Side-chain replacements in a nanobody against a bacterial HIT domain-containing protein

The target was a bacterial HIT domain-containing protein: MRCVFCAIRDGQLPANVVAEDAQAFAILDINPINDGHTLVIPRTHAETLFDMAEEDVVATVRLARRVADGIRRGLQPDGLNLLQNNGAAAFQTVPHFHVHVIPRWEDDRKGFTWDLVPGSPSRMRAIADRIRAAL

The starting nanobody, numbered sequentially along its chain, was: QVQLQESGGGLVQAGGSLRLSCAASGSDFFILIMGWYRQAPGKEREFVAGIFQGGPTKYADSVKGRFTISRDNDTVYLQMNSLKPEDTAVYYCAARVVLAGGEWEGYIYWGQGTQVTVSS

The predicted pose of the binder on its target:
């Protein structure tokens, strides 16, 4: 399967590389939510978090933090989202693990809000038990 | 550089089904999104359904629950169920791609279109 992020890693496609190291690289998103929307991408191809070696996850998030610091100082946003999607239900559009770093400004209206519903205490206890049992 | 070939259109009675397919071919391209648009006589071309390489889908409100888009590599399919006369149109395959060795921008390519006619 041809991967756009692997092609960028290999020099087959141009991109705006803002940071990189031996294990990961960071590029501007071609369709940004806000100015400075950056993708931090491990050099090793793995589709989701669940396909990643732990050290590649750590390296990618470490670079994402460095990118976030640069965005904060250079663009001075009011806030910042770190977002990583796994699977179509979470709207993962490219099947290569990547971390979004998204600068946010007050009233930018970018749709990261949800209607909150109070949890059921008994249902939450049952869900917690199931998660702990599967760890 | 990218060529899109549609197939599967035709004449069907209202309530019936059709399955469209579209294969992308060419060299040195990477597909971000594939999808379908349609254009009825005298109307503007409108979005119908799209699918990202990773699997997420989007649908126009007018087709939700009746149409299903799916993808296998560089081939996209549109399963159209419970067809209505209002679905009559030329259906165009579209792909948003990036090209190797070119400028860093997304390009849209179109197929030639396939006619879908739904009789009442």
């Amino acid at each position: 399967m041809r991967c756009v992020f692997c092609a960028i890693r290999d020099g087959q496609l141009p991109a705006n590389v803002v940071a990189e190291d031996a294990q990961a690289f960071a590029i501007l998103d071609i369709n940004p939510i806000n100015d400075g929307h950056t993708l931090v991408i491990p050099r090793t191809h793995a589709e989701t978090l669940f396909d990643m070696a732990e050290e590649d996850v750590v390296a990618t998030v470490r670079l994402a933090r460095r990118v976030a610091d640069g965005i904060r100082r250079g663009l001075q946003p009011d806030g910042l989202n770190l977002l990583q999607n796994n699977g179509a239900a979470a709207f993962q559009t490219v099947p290569h693990f990547h971390v979004h770093v998204i600068p946010r400004w007050e009233d930018d209206r970018k749709g990261f809000t949800w209607d909150l519903v109070p949890g059921s205490p008994s249902r939450m206890r049952a869900i917690a038990d199931r998660i702990r049992a599967a760890l | 550089q990218v060529q899109l070939q549609e197939s599967g259109g035709g004449l069907v009675q209202a309530g019936g089904s059709l399955r469209l397919s579209c294969a992308a071919s060419g060299s040195d391209f990477f597909i971000l999104i594939m999808g379908w648009y349609r254009q009825a006589p005298g109307k503007e071309r409108e979005f119908v359904a799209g699918i990202f390489q990773g699997g997420p889908t989007k649908y126009a409100d007018s087709v939700k629950g009746r149409f299903t888009i799916s993808r296998d590599n560089d081939t996209v399919y549109l399963q159209m169920n419970s067809l209505k006369p209002e679905d009559t149109a030329v259906y165009y395959c579209a792909a948003r791609v990036v090209l190797a060795g070119g400028e860093w921008e997304g390009y849209i390519y179109w197929g030639q279109g396939t006619q879908v006619t739904v009789s009442s």

All structures and binding outcomes here were predicted by computation, and none was tested experimentally.

Round 1 replaced Q with H at binder position 53, in CDR2, and A with F at position 100, in CDR3. The variant was predicted to bind far worse than the starting design, which remained the incumbent. Q53 had hydrogen-bonded to the backbone of target R2 and rested against target P95, while A100 had only grazed target Q12 and L13. The variant could not be placed reliably on the target, and either new ring could have been responsible.

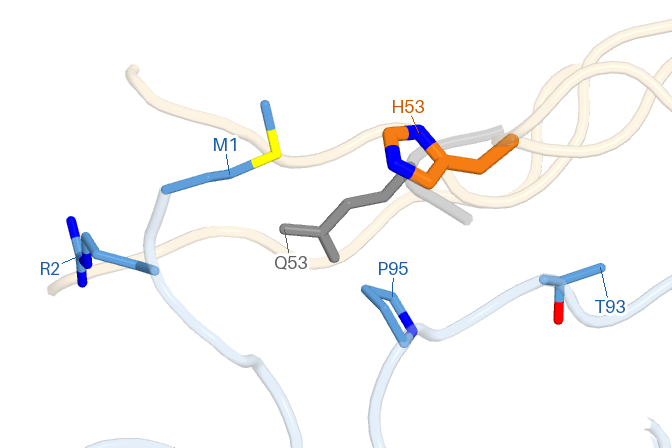
Q to H at position 53 near target R2, T93 and P95, with the old side chain gray, the new one orange and target residues blue. Throughout, dashed lines are the polar contacts of just the one model drawn; a bond that most other predictions lack is treated as absent in the text.

In round 2, F to E at position 30, in CDR1, made predicted binding far worse. The phenyl ring had lain against target R2, C3, A7 and L13, and with glutamate no dependable binding mode emerged. This largely nonpolar patch probably suited a hydrophobic ring much better than a carboxylate, which is costly to strip of water.

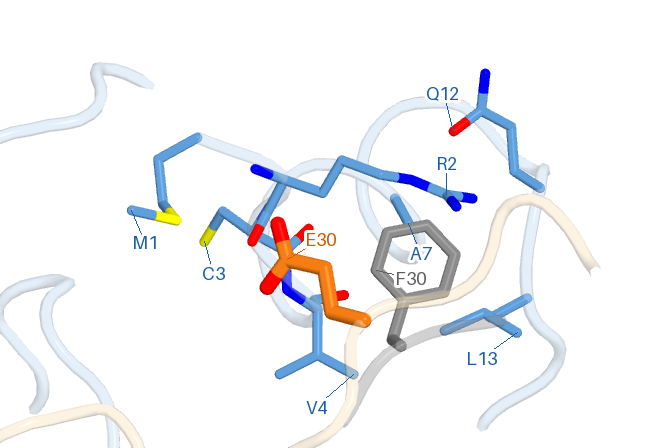
F to E at position 30, overlaid on the earlier pose beside target R2, C3, A7 and L13.

Round 3 combined G to A at position 54, in CDR2, with G to M at position 106, in CDR3. This design was predicted to bind far better and became the incumbent. A54 kept glycine's backbone-to-backbone hydrogen bond with target T93 and added packing along the target loop from Q92 to P95. M106 settled against target I30, which glycine had scarcely reached. Both side chains plausibly filled vacant space and reduced loop flexibility, although their contributions could not be separated.

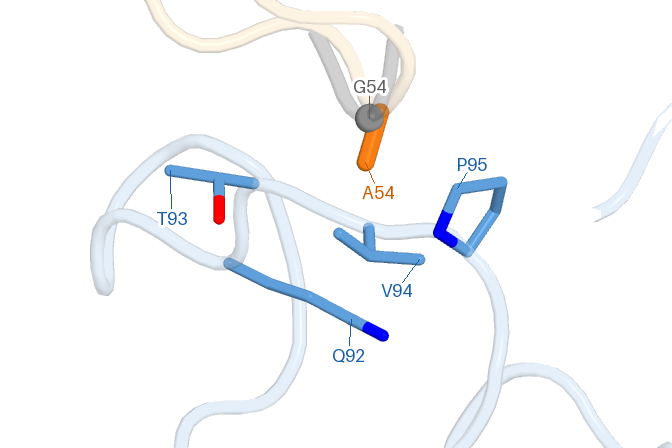
G to A at position 54, with target Q92, T93, V94 and P95.

Round 4 made two CDR1 replacements, F to K at position 29 and L to V at position 32, and the result was predicted to bind far worse. F29 had formed a backbone hydrogen bond to target R2, whereas K29 hardly met it. The shorter V32 lost leucine's contact with target V4, although binder W104 now reached that residue. Lost packing or a positive charge near arginine might have explained the decline.

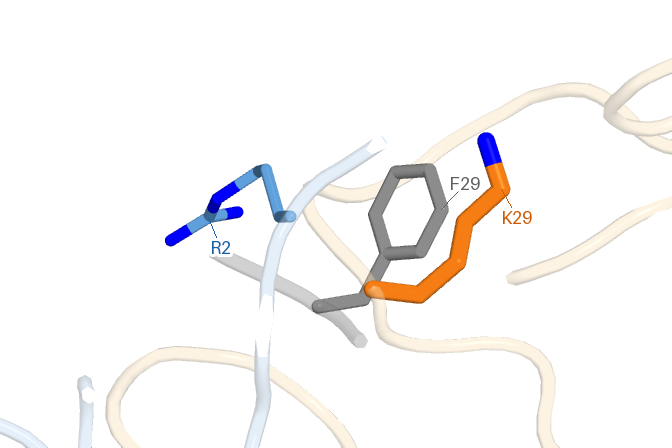
F to K at position 29, with target R2.

With A to D at position 54 and A to R at position 100, the round 5 variant was predicted to bind far worse than the incumbent. It had no well-defined position on the target. The methyl group of A54 had fitted against target residues 92 to 95, where a larger, charged aspartate was probably hard to accommodate. Arginine at the lightly engaged position 100 may also have contributed.

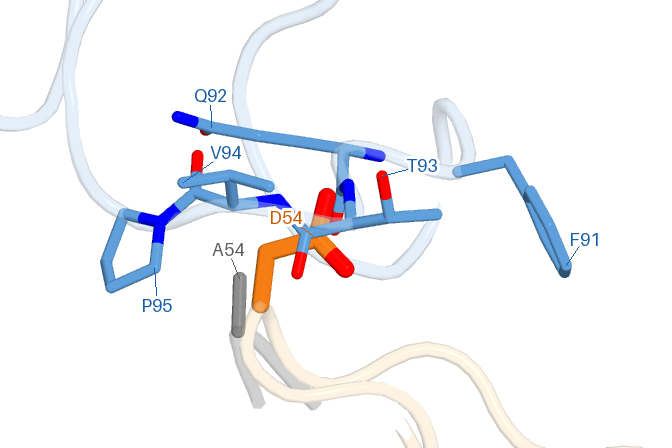
A to D at position 54, overlaid on the earlier pose beside target Q92, T93, V94 and P95.

Round 6 brought Q to E at position 53 and W to Y at position 104, in CDR3. The pair was predicted to bind better, and both were carried forward. E53 stayed against target P95 but lost the hydrogen bond to R2. Y104 retained tryptophan's contacts with target I8, A15 and I30 and added V4, L13 and I27. It also exchanged a hydrogen bond to the backbone of target L28 for a backbone-to-backbone bond with target P14.

Elsewhere, binder D28 gained a salt bridge with target R2 and binder E103 met target P14, while binder F30 lost target L13 and binder L32 lost target V4. The smaller aromatic ring may have seated better among the target's aliphatic side chains, but neither replacement was tested alone.

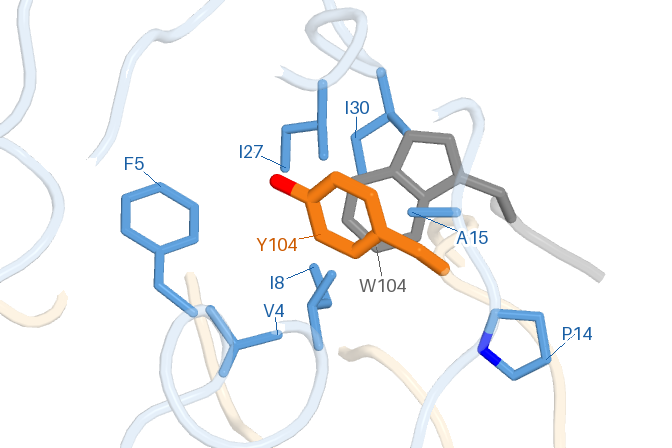
W to Y at position 104, with target V4, I8, P14, A15, I27 and I30.

Round 7 tried F to N at position 30 and P to W at position 56, in CDR2. Predicted binding was far worse, and no reliable complex was obtained. In the incumbent, F30 covered target R2, C3, V4 and A7, and P56 nestled against target A88, F91, Q92 and T93. Asparagine offered less nonpolar surface, while tryptophan put a bulky group in place of a compact, rigid ring. Either could have disrupted the fit.

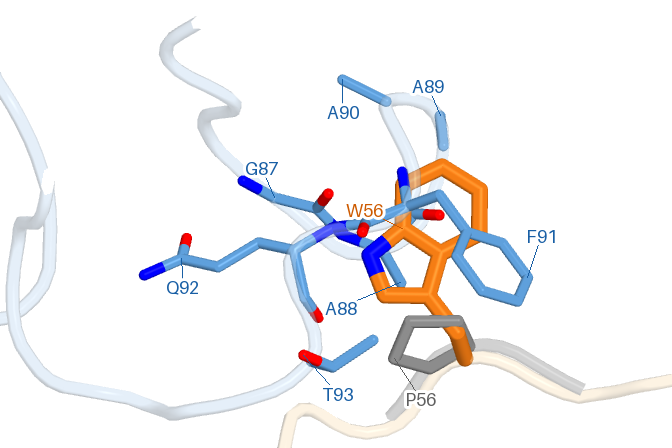
P to W at position 56, overlaid on the earlier pose beside target A88, F91, Q92 and T93.

In round 8, G to S at position 55, in CDR2, and E to D at position 105, in CDR3, gave a design predicted to bind far worse. Its placement was uncertain. G55 had merely brushed target A88, and E105 target I30, so the contacts did not explain so large a loss. One possibility was that CDR2 needed a backbone conformation favored by glycine.

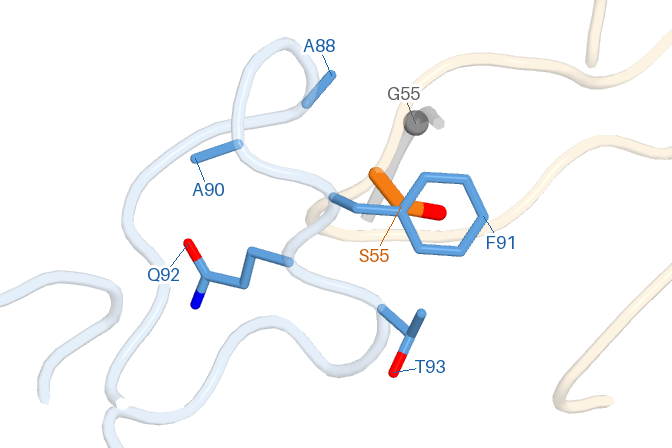
G to S at position 55, overlaid on the earlier pose beside target A88, F91 and T93.

Round 9 paired F to G at position 30 with P to L at position 56. The variant was predicted to bind far worse and found no convincing orientation. Glycine removed the ring that had covered the target's N-terminal patch, and leucine, though hydrophobic, lacked proline's shape and backbone constraint beside target F91. As in round 7, the damage could have arisen at either site.

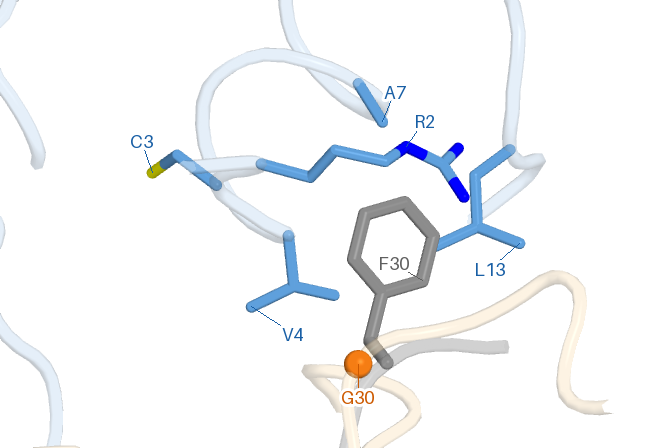
F to G at position 30, overlaid on the earlier pose beside target R2, C3, V4 and A7.

The only replacement in round 10 was F to M at position 29. Predicted to bind better, this design became the incumbent. Both residues made only glancing contact with target R2, so the contacts offered no explanation. Flexible methionine may have been easier to accommodate within CDR1.

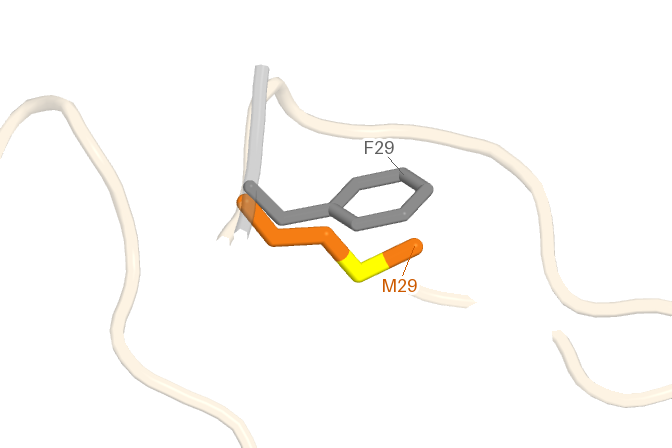
F to M at position 29, with no target residue near enough to draw.

Round 11 introduced M to N at position 29 and G to F at position 102, in CDR3, and predicted binding became far worse. M29 had lain at the margin of target R2, and G102 at that of target L13 and P14. The variant could not be positioned with confidence. With so little direct contact at stake, altered loop conformations were a possible cause.

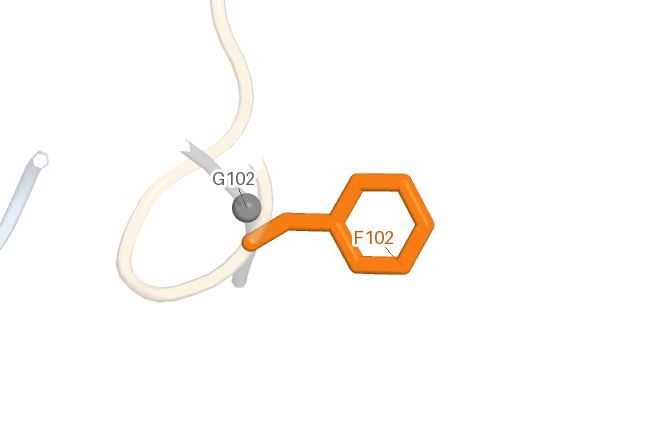
G to F at position 102, with no target residue close enough to show.

Round 12 tested L to F at position 99 and G to R at position 102, both in CDR3. The design was predicted to bind worse. F99, like leucine, only skimmed target L13, and R102 made slight contact with target Q12, L13 and P14. Binder F30 and L32 regained target L13 and V4, respectively, and binder G101 formed a backbone hydrogen bond with target Q12. However, the salt bridge from binder D28 to target R2 disappeared, a loss that may have outweighed these additions.

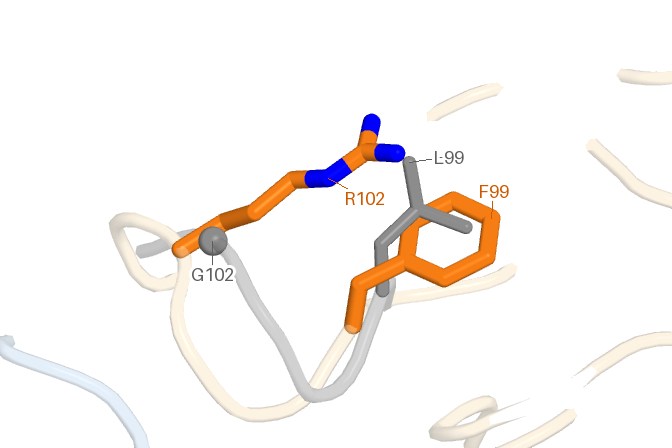
G to R at position 102 and L to F at position 99, with no target residue near enough to draw.

In round 13, L to F at position 99 accompanied A to L at position 100, and this combination was predicted to bind worse than the incumbent. F99 again hardly engaged target L13. L100 packed against target Q12, which alanine had only grazed, and binder L32 regained target V4, but binder E103 lost target P14. The added bulk seemed to redistribute contacts without improving the fit.

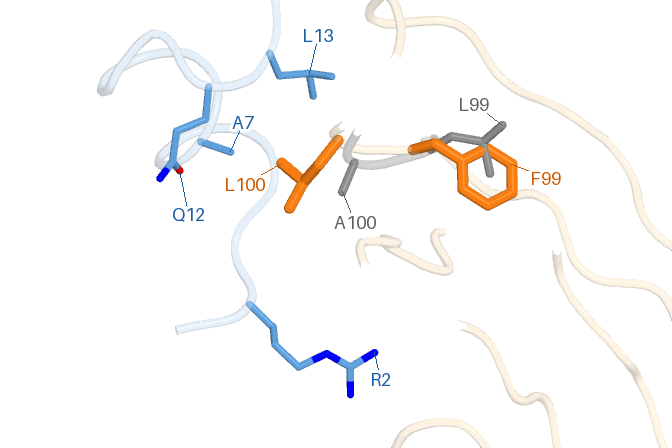
A to L at position 100 and L to F at position 99, with target R2, A7, Q12 and L13.

Round 14 examined G to R at position 102 by itself. Predicted binding was worse, showing that this replacement was unfavorable even without F99. Arginine remained as peripheral to target L13 and P14 as glycine had been. Binder Y104 lost target L13, while binder F30 gained it and binder L32 and V98 gained target V4. The D28 salt bridge survived, so its loss could not explain both arginine variants. A loop preference for glycine would have fitted all three rounds that changed position 102.

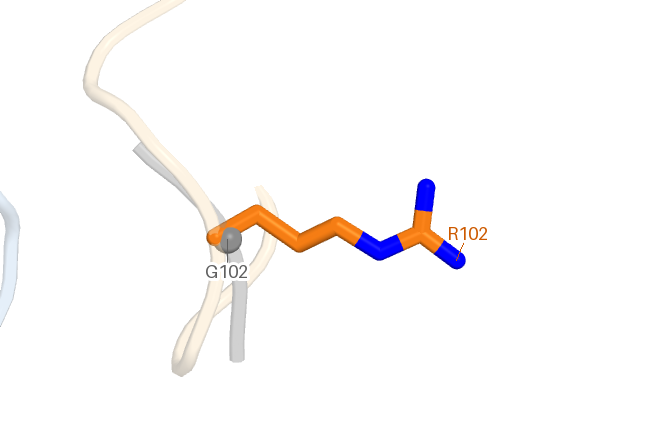
G to R at position 102, with no target residue close enough to show.

Round 15 combined E to R at position 53 with L to V at position 99. The variant was predicted to bind far worse, with no trustworthy arrangement on the target. E53 had rested on target P95, whereas L99 had made little contact with target L13. A long, positive side chain near target R2 might have caused crowding or repulsion, though an effect of valine could not be excluded.

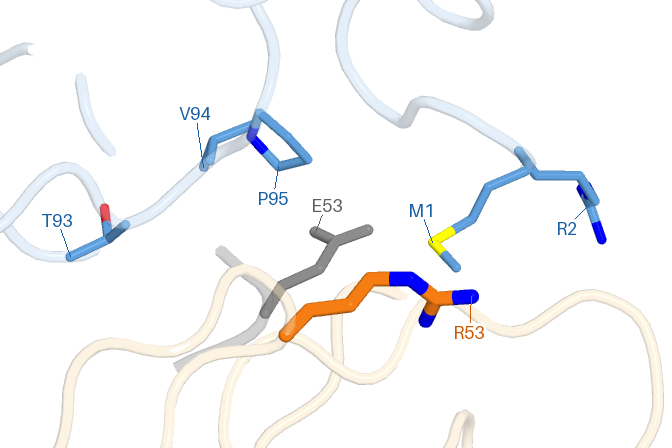
E to R at position 53, overlaid on the earlier pose beside target R2, T93 and P95.

The best design was the incumbent from round 10, which carried M29, E53, A54, Y104 and M106. It had a confidently modelled interface and was predicted to bind far better than the starting nanobody.

Its sequence was: QVQLQESGGGLVQAGGSLRLSCAASGSDMFILIMGWYRQAPGKEREFVAGIFEAGPTKYADSVKGRFTISRDNDTVYLQMNSLKPEDTAVYYCAARVVLAGGEYEMYIYWGQGTQVTVSS

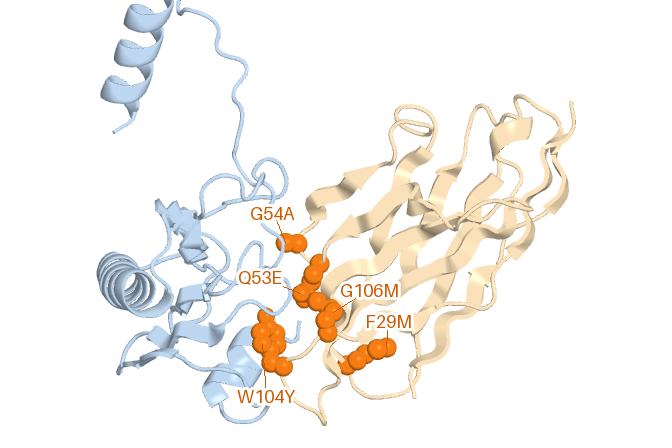
The final complex, with the target pale blue, the binder pale orange and side chains differing from the start as orange spheres.

Against this target, the predictions favored close nonpolar packing supported by backbone hydrogen bonds. In CDR1, this meant aromatic F30 on the patch around target C3, V4 and A7, acidic D28 beside target R2, and methionine at position 29. In CDR2, small A54 and compact P56 followed the target loop from A88 to P95, with binder F52 and K58 against target F91 and binder E53 against target P95. In CDR3, aromatic Y104 spanned the target's aliphatic cluster, supported by hydrophobic M106 on target I30, V98 on target L13 and the side chain of E103 near target P14.

The predictions disfavored glutamate at binder position 30 and arginine at 102, each tested alone. Paired replacements also cautioned, less decisively, against small or polar residues at 30, histidine or arginine at 53, aspartate at 54, larger side chains at 55, 56 and 100, and replacing leucine at 99.